# Shaping a nanobody against a bacterial DUF5615 protein

Our target was a bacterial DUF5615 domain-containing protein, possibly just one domain of it: MRFIADVNIPQLLITRLIDLDHNVLDIKKHNLEISDIEIIKIAKKESRVILTRDKDYIILVQFPRYQVPIIAIRLINQTDTQYITSKVLEFIKNNKESIILNSLTVIRENAATSYQYPL

Our starting binder was a nanobody of 125 residues: QVQLQESGGGLVQPGGSLRLSCAASGLTSSISIVGWFRQAPGKEREFVAMIRWRTGRTDYADSVKGRFTISRDNGKNTVYLQMDSLKPEDTAVYYCAAFTVNDEIIAGRPVSGSWGQGTQVTVSS

Here is the predicted structure of the unmutated complex.
Amino acid sequence: MRFIADVNIPQLLITRLIDLDHNVLDIKKHNLEISDIEIIKIAKKESRVILTRDKDYIILVQFPRYQVPIIAIRLINQTDTQYITSKVLEFIKNNKESIILNSLTVIRENAATSYQYPL
Amino acid sequence: QVQLQESGGGLVQPGGSLRLSCAASGLTSSISIVGWFRQAPGKEREFVAMIRWRTGRTDYADSVKGRFTISRDNGKNTVYLQMDSLKPEDTAVYYCAAFTVNDEIIAGRPVSGSWGQGTQVTVSS
Repeated sequence: MRFIADVNIPQLLITRLIDLDHNVLDIKKHNLEISDIEIIKIAKKESRVILTRDKDYIILVQFPRYQVPIIAIRLINQTDTQYITSKVLEFIKNNKESIILNSLTVIRENAATSYQYPL
Repeated sequence: QVQLQESGGGLVQPGGSLRLSCAASGLTSSISIVGWFRQAPGKEREFVAMIRWRTGRTDYADSVKGRFTISRDNGKNTVYLQMDSLKPEDTAVYYCAAFTVNDEIIAGRPVSGSWGQGTQVTVSS
């Protein structure tokens, strides 16, 4: 799959996704002050799934214009990069690509929920 | 419960300015974002601007960036939209809305939102 990693995504997760032959656009390497709207525009243009820890994307995708594939990481422990990486990789491994590509996915401590578009 | 009331709409010539106000009551500490949205006749409601309630950070739709400014009053639960350099394409009903992200795993929707009734903005010669 093709991803865009928001500024707060752990480098370990990005490296592991690349090692699994995914394409990852790392926002940290390009523009640290890029807005949520600009990231959505890139994701649409380049057919990328947004990886983010920012809950604002969850709100924006309630509007059809801004609906793009998103994996929103809403874990309690946001500092344990190995834990975060394992939870995201486990989700991607165990779920169909077709579901991920048409959903807002919210990864929480006890569950990951994919809300299929349209919302 | 959250209640939102917009005001400040009206008729204005192209290039003119208006300031919209959103009086909010019942805001809780769980509110994540307050924002402005608009709907023109026959079109879908679209995002205009938002302010993150805790941090004050803002974001804008491309069509209004550089012309519109969202702000809040620190002494009141009032959110403003300053609209400058208005164009005919800005004609719409403008809505204020407040949103909470639901973090509960079993909860239904990921977002809860409250909406105002809307205020009409008309940009015409």

Let's look at the site. Target residues Ile37, Ile58, Ile59, Leu60 and Phe63 offered a hydrophobic surface, largely on helices. Beside it lay the acidic Asp36, Asp54 and Asp56, along with Lys55. Arg65 and Tyr66 sat in a loop, and Leu104, Arg108 and Tyr115 on strands. The nanobody met this surface with its three binding loops, the CDRs, and part of its framework.

Every structure and binding effect here was computed, not measured. Mutations always refer to the nanobody, which is numbered sequentially along its chain rather than by an antibody scheme.

## Step 1: D103N

We began in CDR3, where Asp103 formed a salt bridge with the target's Arg74 and a backbone hydrogen bond to its Arg108. D103N was predicted to be harmless, and we kept the starting design. Asparagine retained the hydrogen bond but lost the bridge, suggesting that this charge pair contributed little.

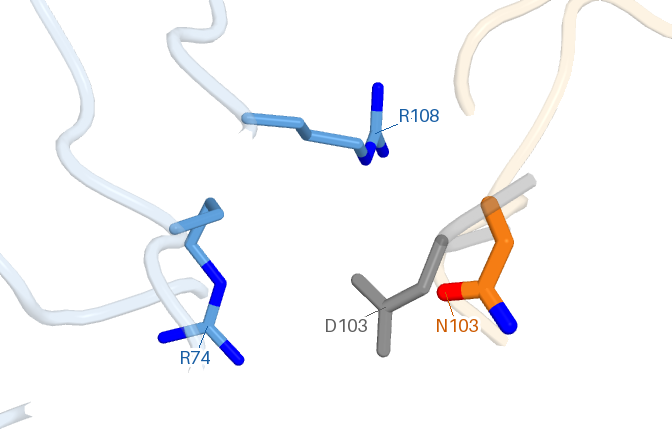
D103N near target Arg74 and Arg108, with the old side chain gray, the new one orange and target residues blue. Dashes in these pictures mark polar contacts in a single prediction; the text counts only contacts that most of the models share.

## Step 2: D59L and V101I

In CDR2, Asp59 hydrogen-bonded to the backbone of the target's Asp36, close to its like charge. In CDR3, Val101 rested on target Lys55, Ile58 and Ile59. With both mutations, predicted affinity hardly moved, so neither was adopted. Leu59 settled against the target's Asp36, Ile37 and Leu60, while Ile101 only grazed Lys55. A gain and a loss may have cancelled.

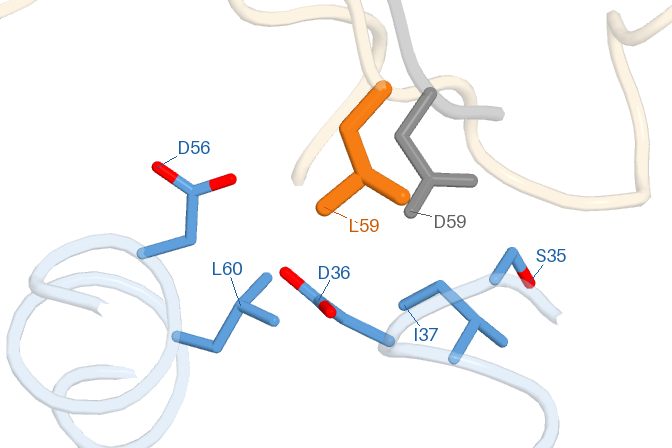
D59L beside target Asp36, Ile37 and Leu60.

## Step 3: S32R

Ser32, in CDR1, touched the target's Lys55 and hydrogen-bonded to it. S32R outperformed the starting design in silico and became the best design so far. Arginine formed salt bridges with target Asp54 and Asp56 while lying along Lys55 and Ile59. Its long, positively tipped side chain probably reached acidic groups that serine could not.

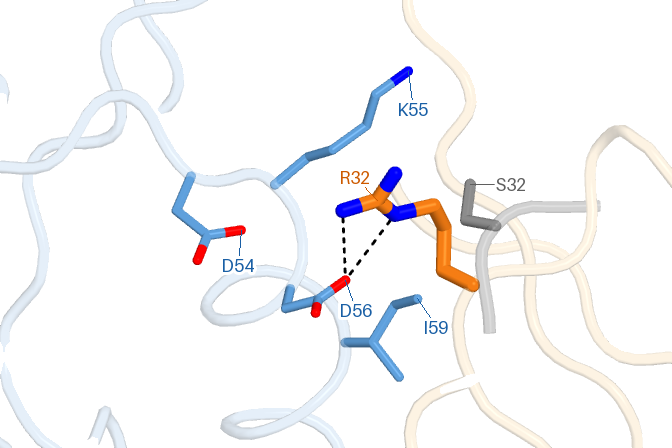
S32R with target Asp54, Lys55, Asp56 and Ile59.

## Step 4: D59N

In the design carrying Arg32, the binder's Asp59 had different partners: a salt bridge to target Arg65, and a hydrogen bond and packing with Tyr66. With D59N, predicted affinity fell sharply, and we discarded it. The pose shifted, and Asn59 hydrogen-bonded to the target's Asp36 and Ile37 instead. Leucine had been tolerated here before the Arg65 bridge existed, so the charge seemingly mattered once it had that partner.

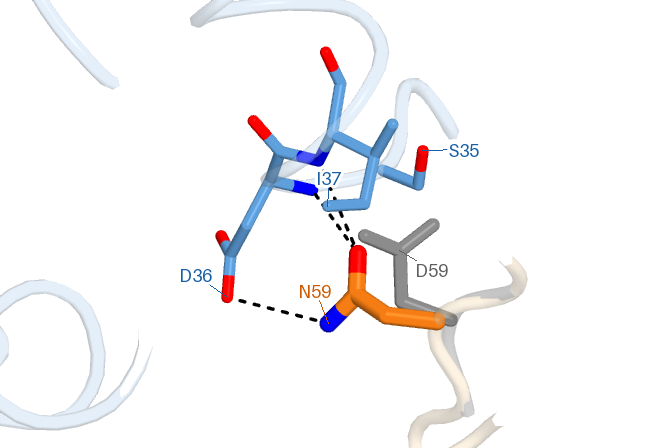
D59N near target Ser35, Asp36 and Ile37, with the old binder laid onto the new pose.

## Step 5: V111Y

Val111, in CDR3, nestled against the target's Ile58, Ile59 and Gln62. V111Y was predicted to be harmful and was dropped. The pose shifted, leaving tyrosine against target Gln62, Phe63 and Pro64, with a backbone hydrogen bond to Gln62. The binder's Arg32 also lost its bridge to target Asp54. The ring was probably too large for valine's place.

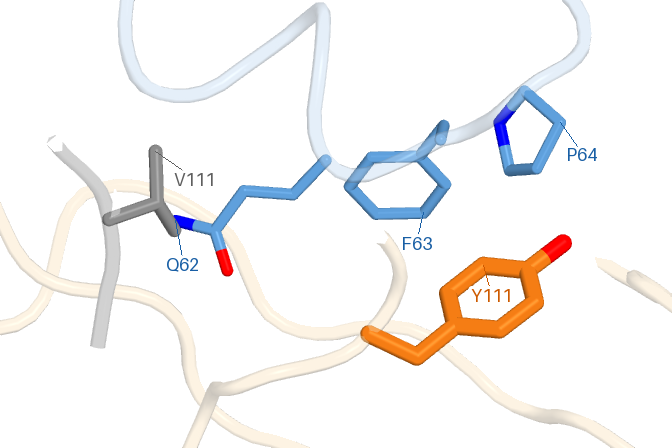
V111Y with target Gln62, Phe63 and Pro64, the old binder laid onto the new pose.

## Step 6: R32N, R52L, D59L and F99L

Binder Arg32 paired with target Asp54 and Asp56, Arg52 in CDR2 with Asp36, and Asp59 with Arg65. Phe99, in CDR3, covered the target's Ile59 and Phe63. The combination underperformed badly in silico and was set aside. No reliable binding arrangement emerged, so there were no new contacts to read. Removing so much charge pairing was a plausible cause, but no single mutation could be blamed.

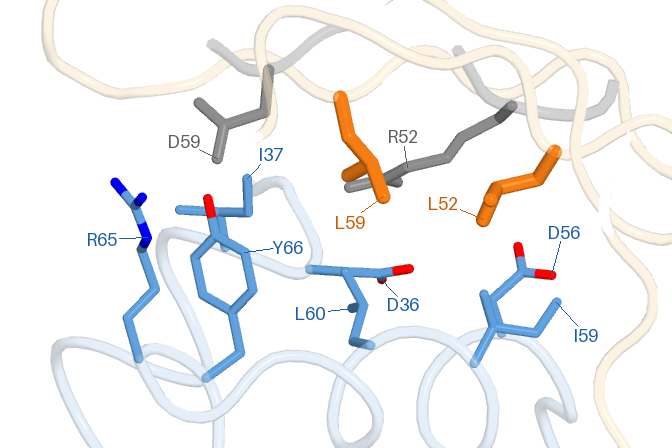
D59L and R52L, with target residues including Asp36, Asp56, Arg65 and Tyr66.

## Step 7: F99L

Next came F99L alone, replacing the ring that lay on the target's Ile59 and Phe63. Predicted affinity fell, and phenylalanine stayed. Leucine touched the same residues, but the bridge from binder Arg32 to target Asp54 disappeared. Perhaps the smaller side chain filled the space less well and loosened its neighbours.

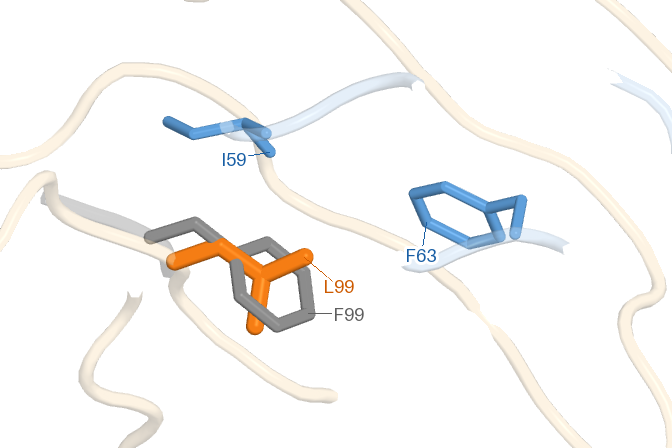
F99L against target Ile59 and Phe63.

## Step 8: W53R, I105P, I106Y and P110L

Trp53, in CDR2, and Ile106, in CDR3, had no lasting contact with the target. Further CDR3 residues did: Ile105 brushed target Arg108 and Tyr115, and Pro110 sat on target Ile58, Leu104 and Tyr115. This set was predicted to be harmful, and we left it behind. Leu110 kept the target's Ile58 and Tyr115, while the other new residues made no stable contact. The contacts did not reveal which mutation was responsible.

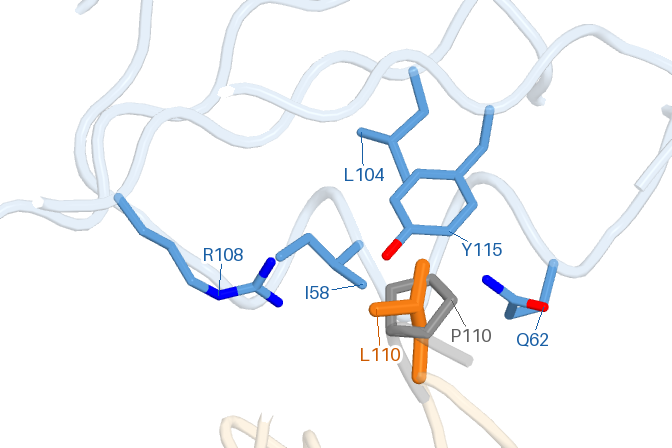
P110L among target Ile58, Leu104, Arg108 and Tyr115.

## Step 9: I33T, F99Y, D103G and G108F

Ile33, in CDR1, lay on target Ile59 and Leu60, and Phe99 on Ile59 and Phe63. Asp103 bridged to target Lys55 and Arg74, while Gly108, in CDR3, skimmed Tyr115. Predicted affinity fell steeply, so none was retained. The nanobody took a different pose: Thr33 hydrogen-bonded to target Asp56, Tyr99 moved to Lys55, Ile58 and Ile59, Phe108 met Gln62, and Gly103 lost contact. Adding polar groups over the hydrophobic surface may have contributed.

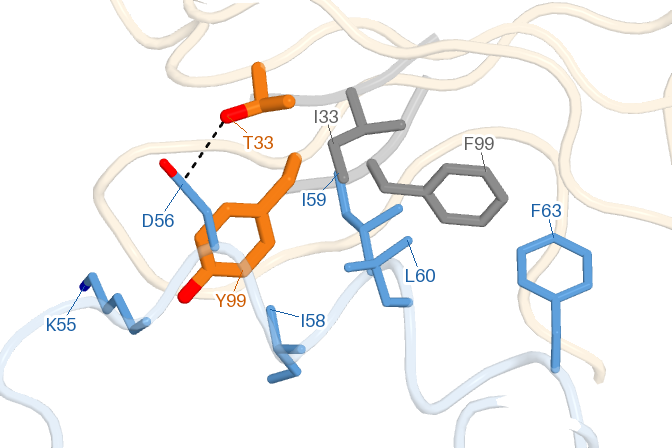
F99Y and I33T around target Asp56, Ile58, Ile59, Leu60 and Phe63.

## Step 10: R52E and N102R

Arg52 formed a salt bridge with the target's Asp36, and Asn102, in CDR3, made a backbone hydrogen bond to the target's Arg108. The pair underperformed in silico and was not kept. Glu52 put a negative charge near target Asp36 and Asp56, and Arg102 found no steady partner. Repulsion was a likely factor, although the mutations were not tested separately.

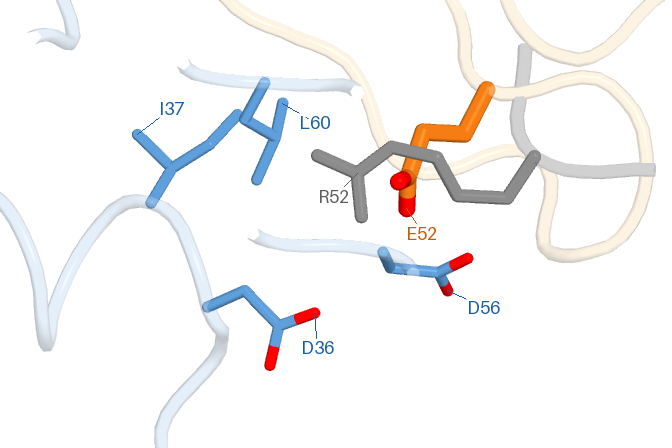
R52E near target Asp36 and Asp56.

## Step 11: E104S and P110L

In CDR3, Glu104 had no regular target contact, while Pro110 rested on target Ile58, Leu104 and Tyr115. Predicted affinity rose, and both mutations joined the best design so far. Leu110 lay against the target's Ile58, Val106 and Tyr115, and Ser104 lightly touched Arg108. Leucine plausibly suited that hydrophobic patch, but it had also been in the unsuccessful set of step 8, so we could not credit it alone.

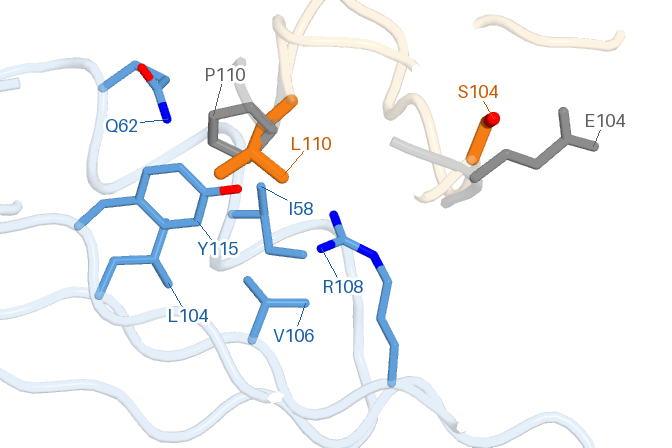
P110L and E104S with target Ile58, Val106, Arg108 and Tyr115.

## Step 12: R57L and L110Y

Arg57, in CDR2, leaned on the target's Ser35, and Leu110 on its Ile58, Val106 and Tyr115. Together, R57L and L110Y were predicted to be harmful, and we passed them over. Leu57 still met Ser35, but Tyr110 kept only Tyr115, and the binder's Val101 also left target Ile58. Poorer coverage of that isoleucine may explain the result.

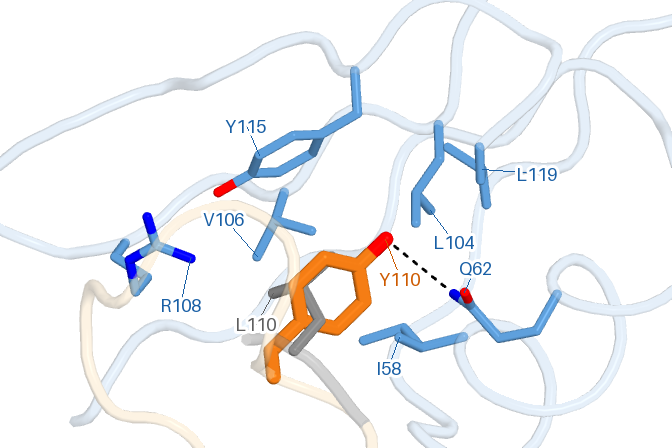
L110Y with target Ile58, Val106 and Tyr115.

## Step 13: R32K and R52W

Arg32 bridged to target Asp54 and Asp56, while Arg52 bridged to Asp36 and touched Ile37. This design underperformed by a wide margin in silico, and both arginines stayed. Lys32, despite its positive charge, only touched the target's Ile59. Trp52 hydrogen-bonded to target Asp36 and lay on Ile37 and Leu60. Lysine may have lacked arginine's reach and broad tip, though tryptophan's bulk could also have mattered.

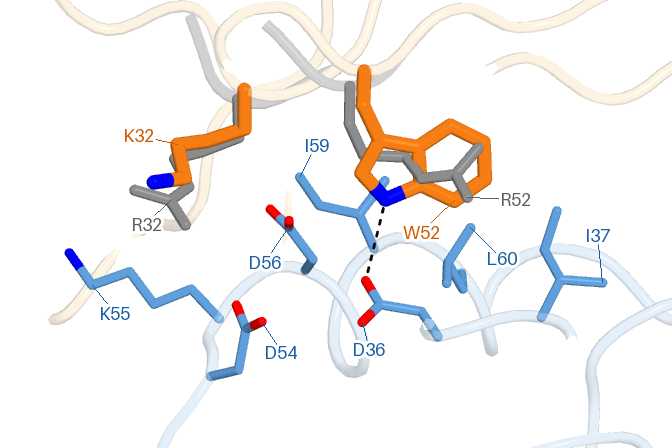
R32K and R52W with target Asp36, Ile37, Asp54, Asp56, Ile59 and Leu60.

## Step 14: R52F

Now only Arg52 changed, the partner of the target's Asp36 and Ile37. R52F was predicted to be harmless but brought no clear gain, so the best design so far stood. Phenylalanine spread over target Asp36, Ile37, Asp56 and Leu60. That broader packing apparently made up for the lost salt bridge.

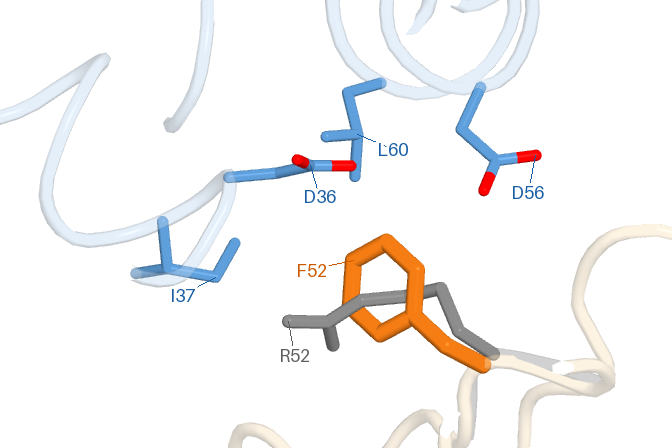
R52F against target Asp36, Ile37, Asp56 and Leu60.

## Step 15: R52F, W53R, R57S and I105P

Again Arg52 began on target Asp36 and Ile37. Trp53 had no steady contact, Arg57 touched target Ser35, and Ile105 touched target Asn110. The combination outperformed the best design so far in silico, and all four mutations were carried forward.

Phe52 packed as in step 14, Pro105 met the target's Arg108, Ser57 just brushed Ser35, and Arg53 made no lasting contact. The binder's unchanged Arg54 gained a salt bridge to the target's Asp54. Since R52F alone had been neutral, the gain probably needed one or more of its companions, perhaps by repositioning CDR2.

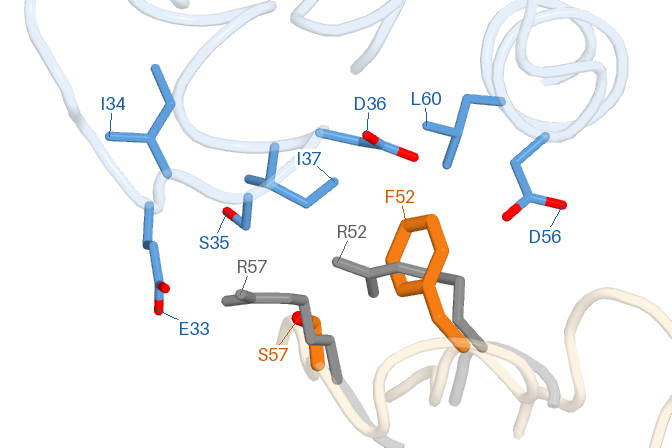
R52F and R57S with target Ser35, Asp36, Ile37, Asp56 and Leu60.

## Step 16: D103Y

By now, Asp103 formed a salt bridge with the target's Lys55. With D103Y, predicted affinity fell, so aspartate remained. Tyr103 made only a backbone hydrogen bond to target Arg108. Asparagine had been tolerated here in the starting design, so the cost may have come from tyrosine's size or from losing the newer Lys55 pairing.

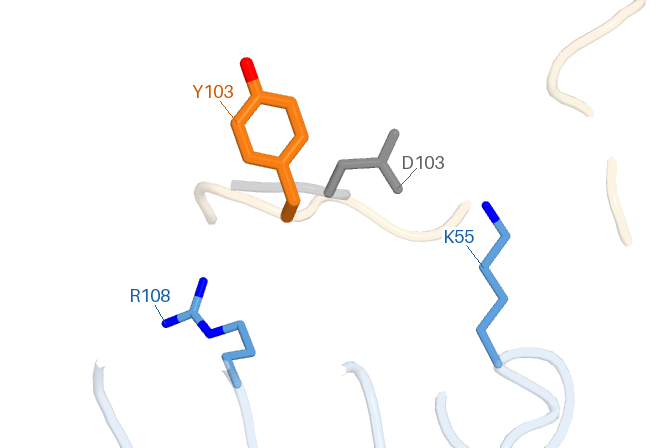
D103Y near target Lys55 and Arg108.

## Step 17: F52Y, R54G, G108R and L110F

Phe52 covered target Asp36, Ile37, Asp56 and Leu60, and binder Arg54 paired with target Asp54. Gly108 skimmed the target's Tyr115, and Leu110 lay on Ile58 and Tyr115. These mutations were predicted to be very harmful and were rejected.

Tyr52 hydrogen-bonded to target Asp36 but left Ile37 and Leu60. Phe110 added target Val106 and Arg108, while the binder's Gly54 and Arg108 made no stable contact. Target Asp54 lost its bridges to binder positions 32 and 54, which may have outweighed any added packing.

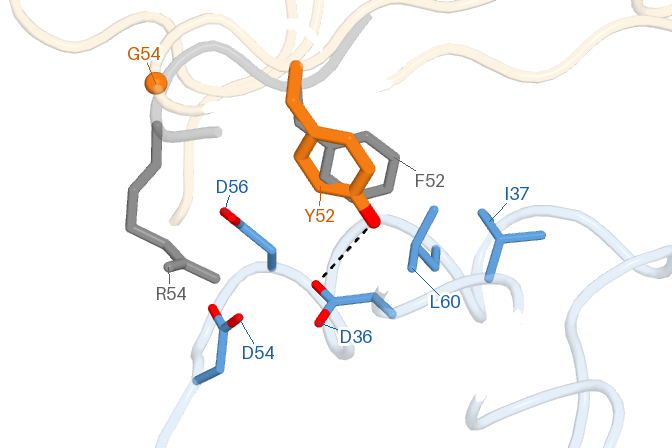
F52Y and R54G with target Asp36, Ile37, Asp54, Asp56 and Leu60.

## Step 18: R32D

R32D reversed the charge of the CDR1 residue that bridged to target Asp54 and Asp56 and lay along Lys55 and Ile59. It underperformed in silico, and we kept arginine. Asp32 formed a salt bridge with the target's Lys55 but sat near the like charge of Asp56. Pairing with the lysine apparently could not replace pairing with the aspartates.

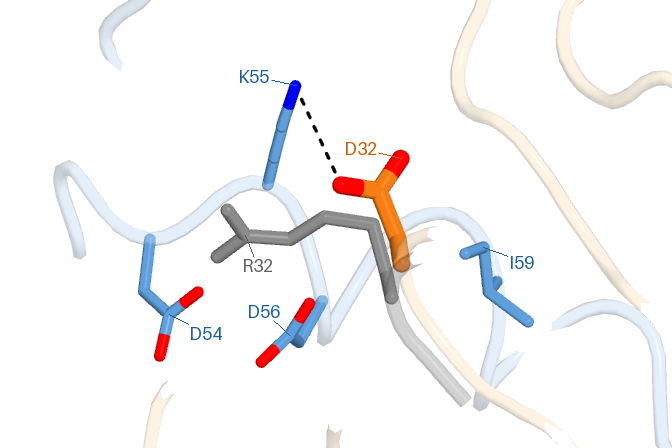
R32D with target Asp54, Lys55, Asp56 and Ile59.

## What this target wants from a binder

The best design overall came from step 15 and carried S32R, R52F, W53R, R57S, E104S, I105P and P110L. It far outperformed the start in silico, with a confidently modelled interface.

Its sequence was: QVQLQESGGGLVQPGGSLRLSCAASGLTSSIRIVGWFRQAPGKEREFVAMIFRRTGSTDYADSVKGRFTISRDNGKNTVYLQMDSLKPEDTAVYYCAAFTVNDSPIAGRLVSGSWGQGTQVTVSS

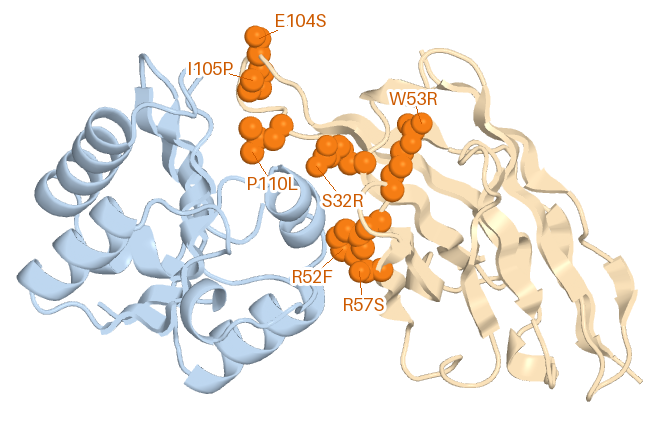
The whole final complex, with the target pale blue, the binder pale orange and side chains that differ from the start as orange spheres.

So what did the predictions favor? First, charges matched to their partners. Arginine at binder position 32, facing target Asp54 and Asp56, was the one gain isolated by a single mutation. Binder Arg54 also engaged target Asp54, while binder Asp59 paired with target Arg65 and hydrogen-bonded to Tyr66, and binder Asp103 paired with target Lys55.

Second, they favored well-fitted hydrophobic side chains over the target's Ile58, Ile59, Leu60 and Phe63. The binder supplied Ile33, Phe37, Met50, Val101 and Leu110, with an aromatic ring at 99 and a compact valine at 111. Position 52 accepted either arginine for charge pairing or phenylalanine for packing.

The predictions argued against acidic residues facing the target's aspartates, neutralizing binder Asp59 once it had paired with Arg65, shrinking Phe99 to leucine, and placing tyrosine at 103 or 111. Designs with large rings at 110 also fared poorly, though always alongside other mutations. Whether any of these nanobodies really binds remains a question for experiment.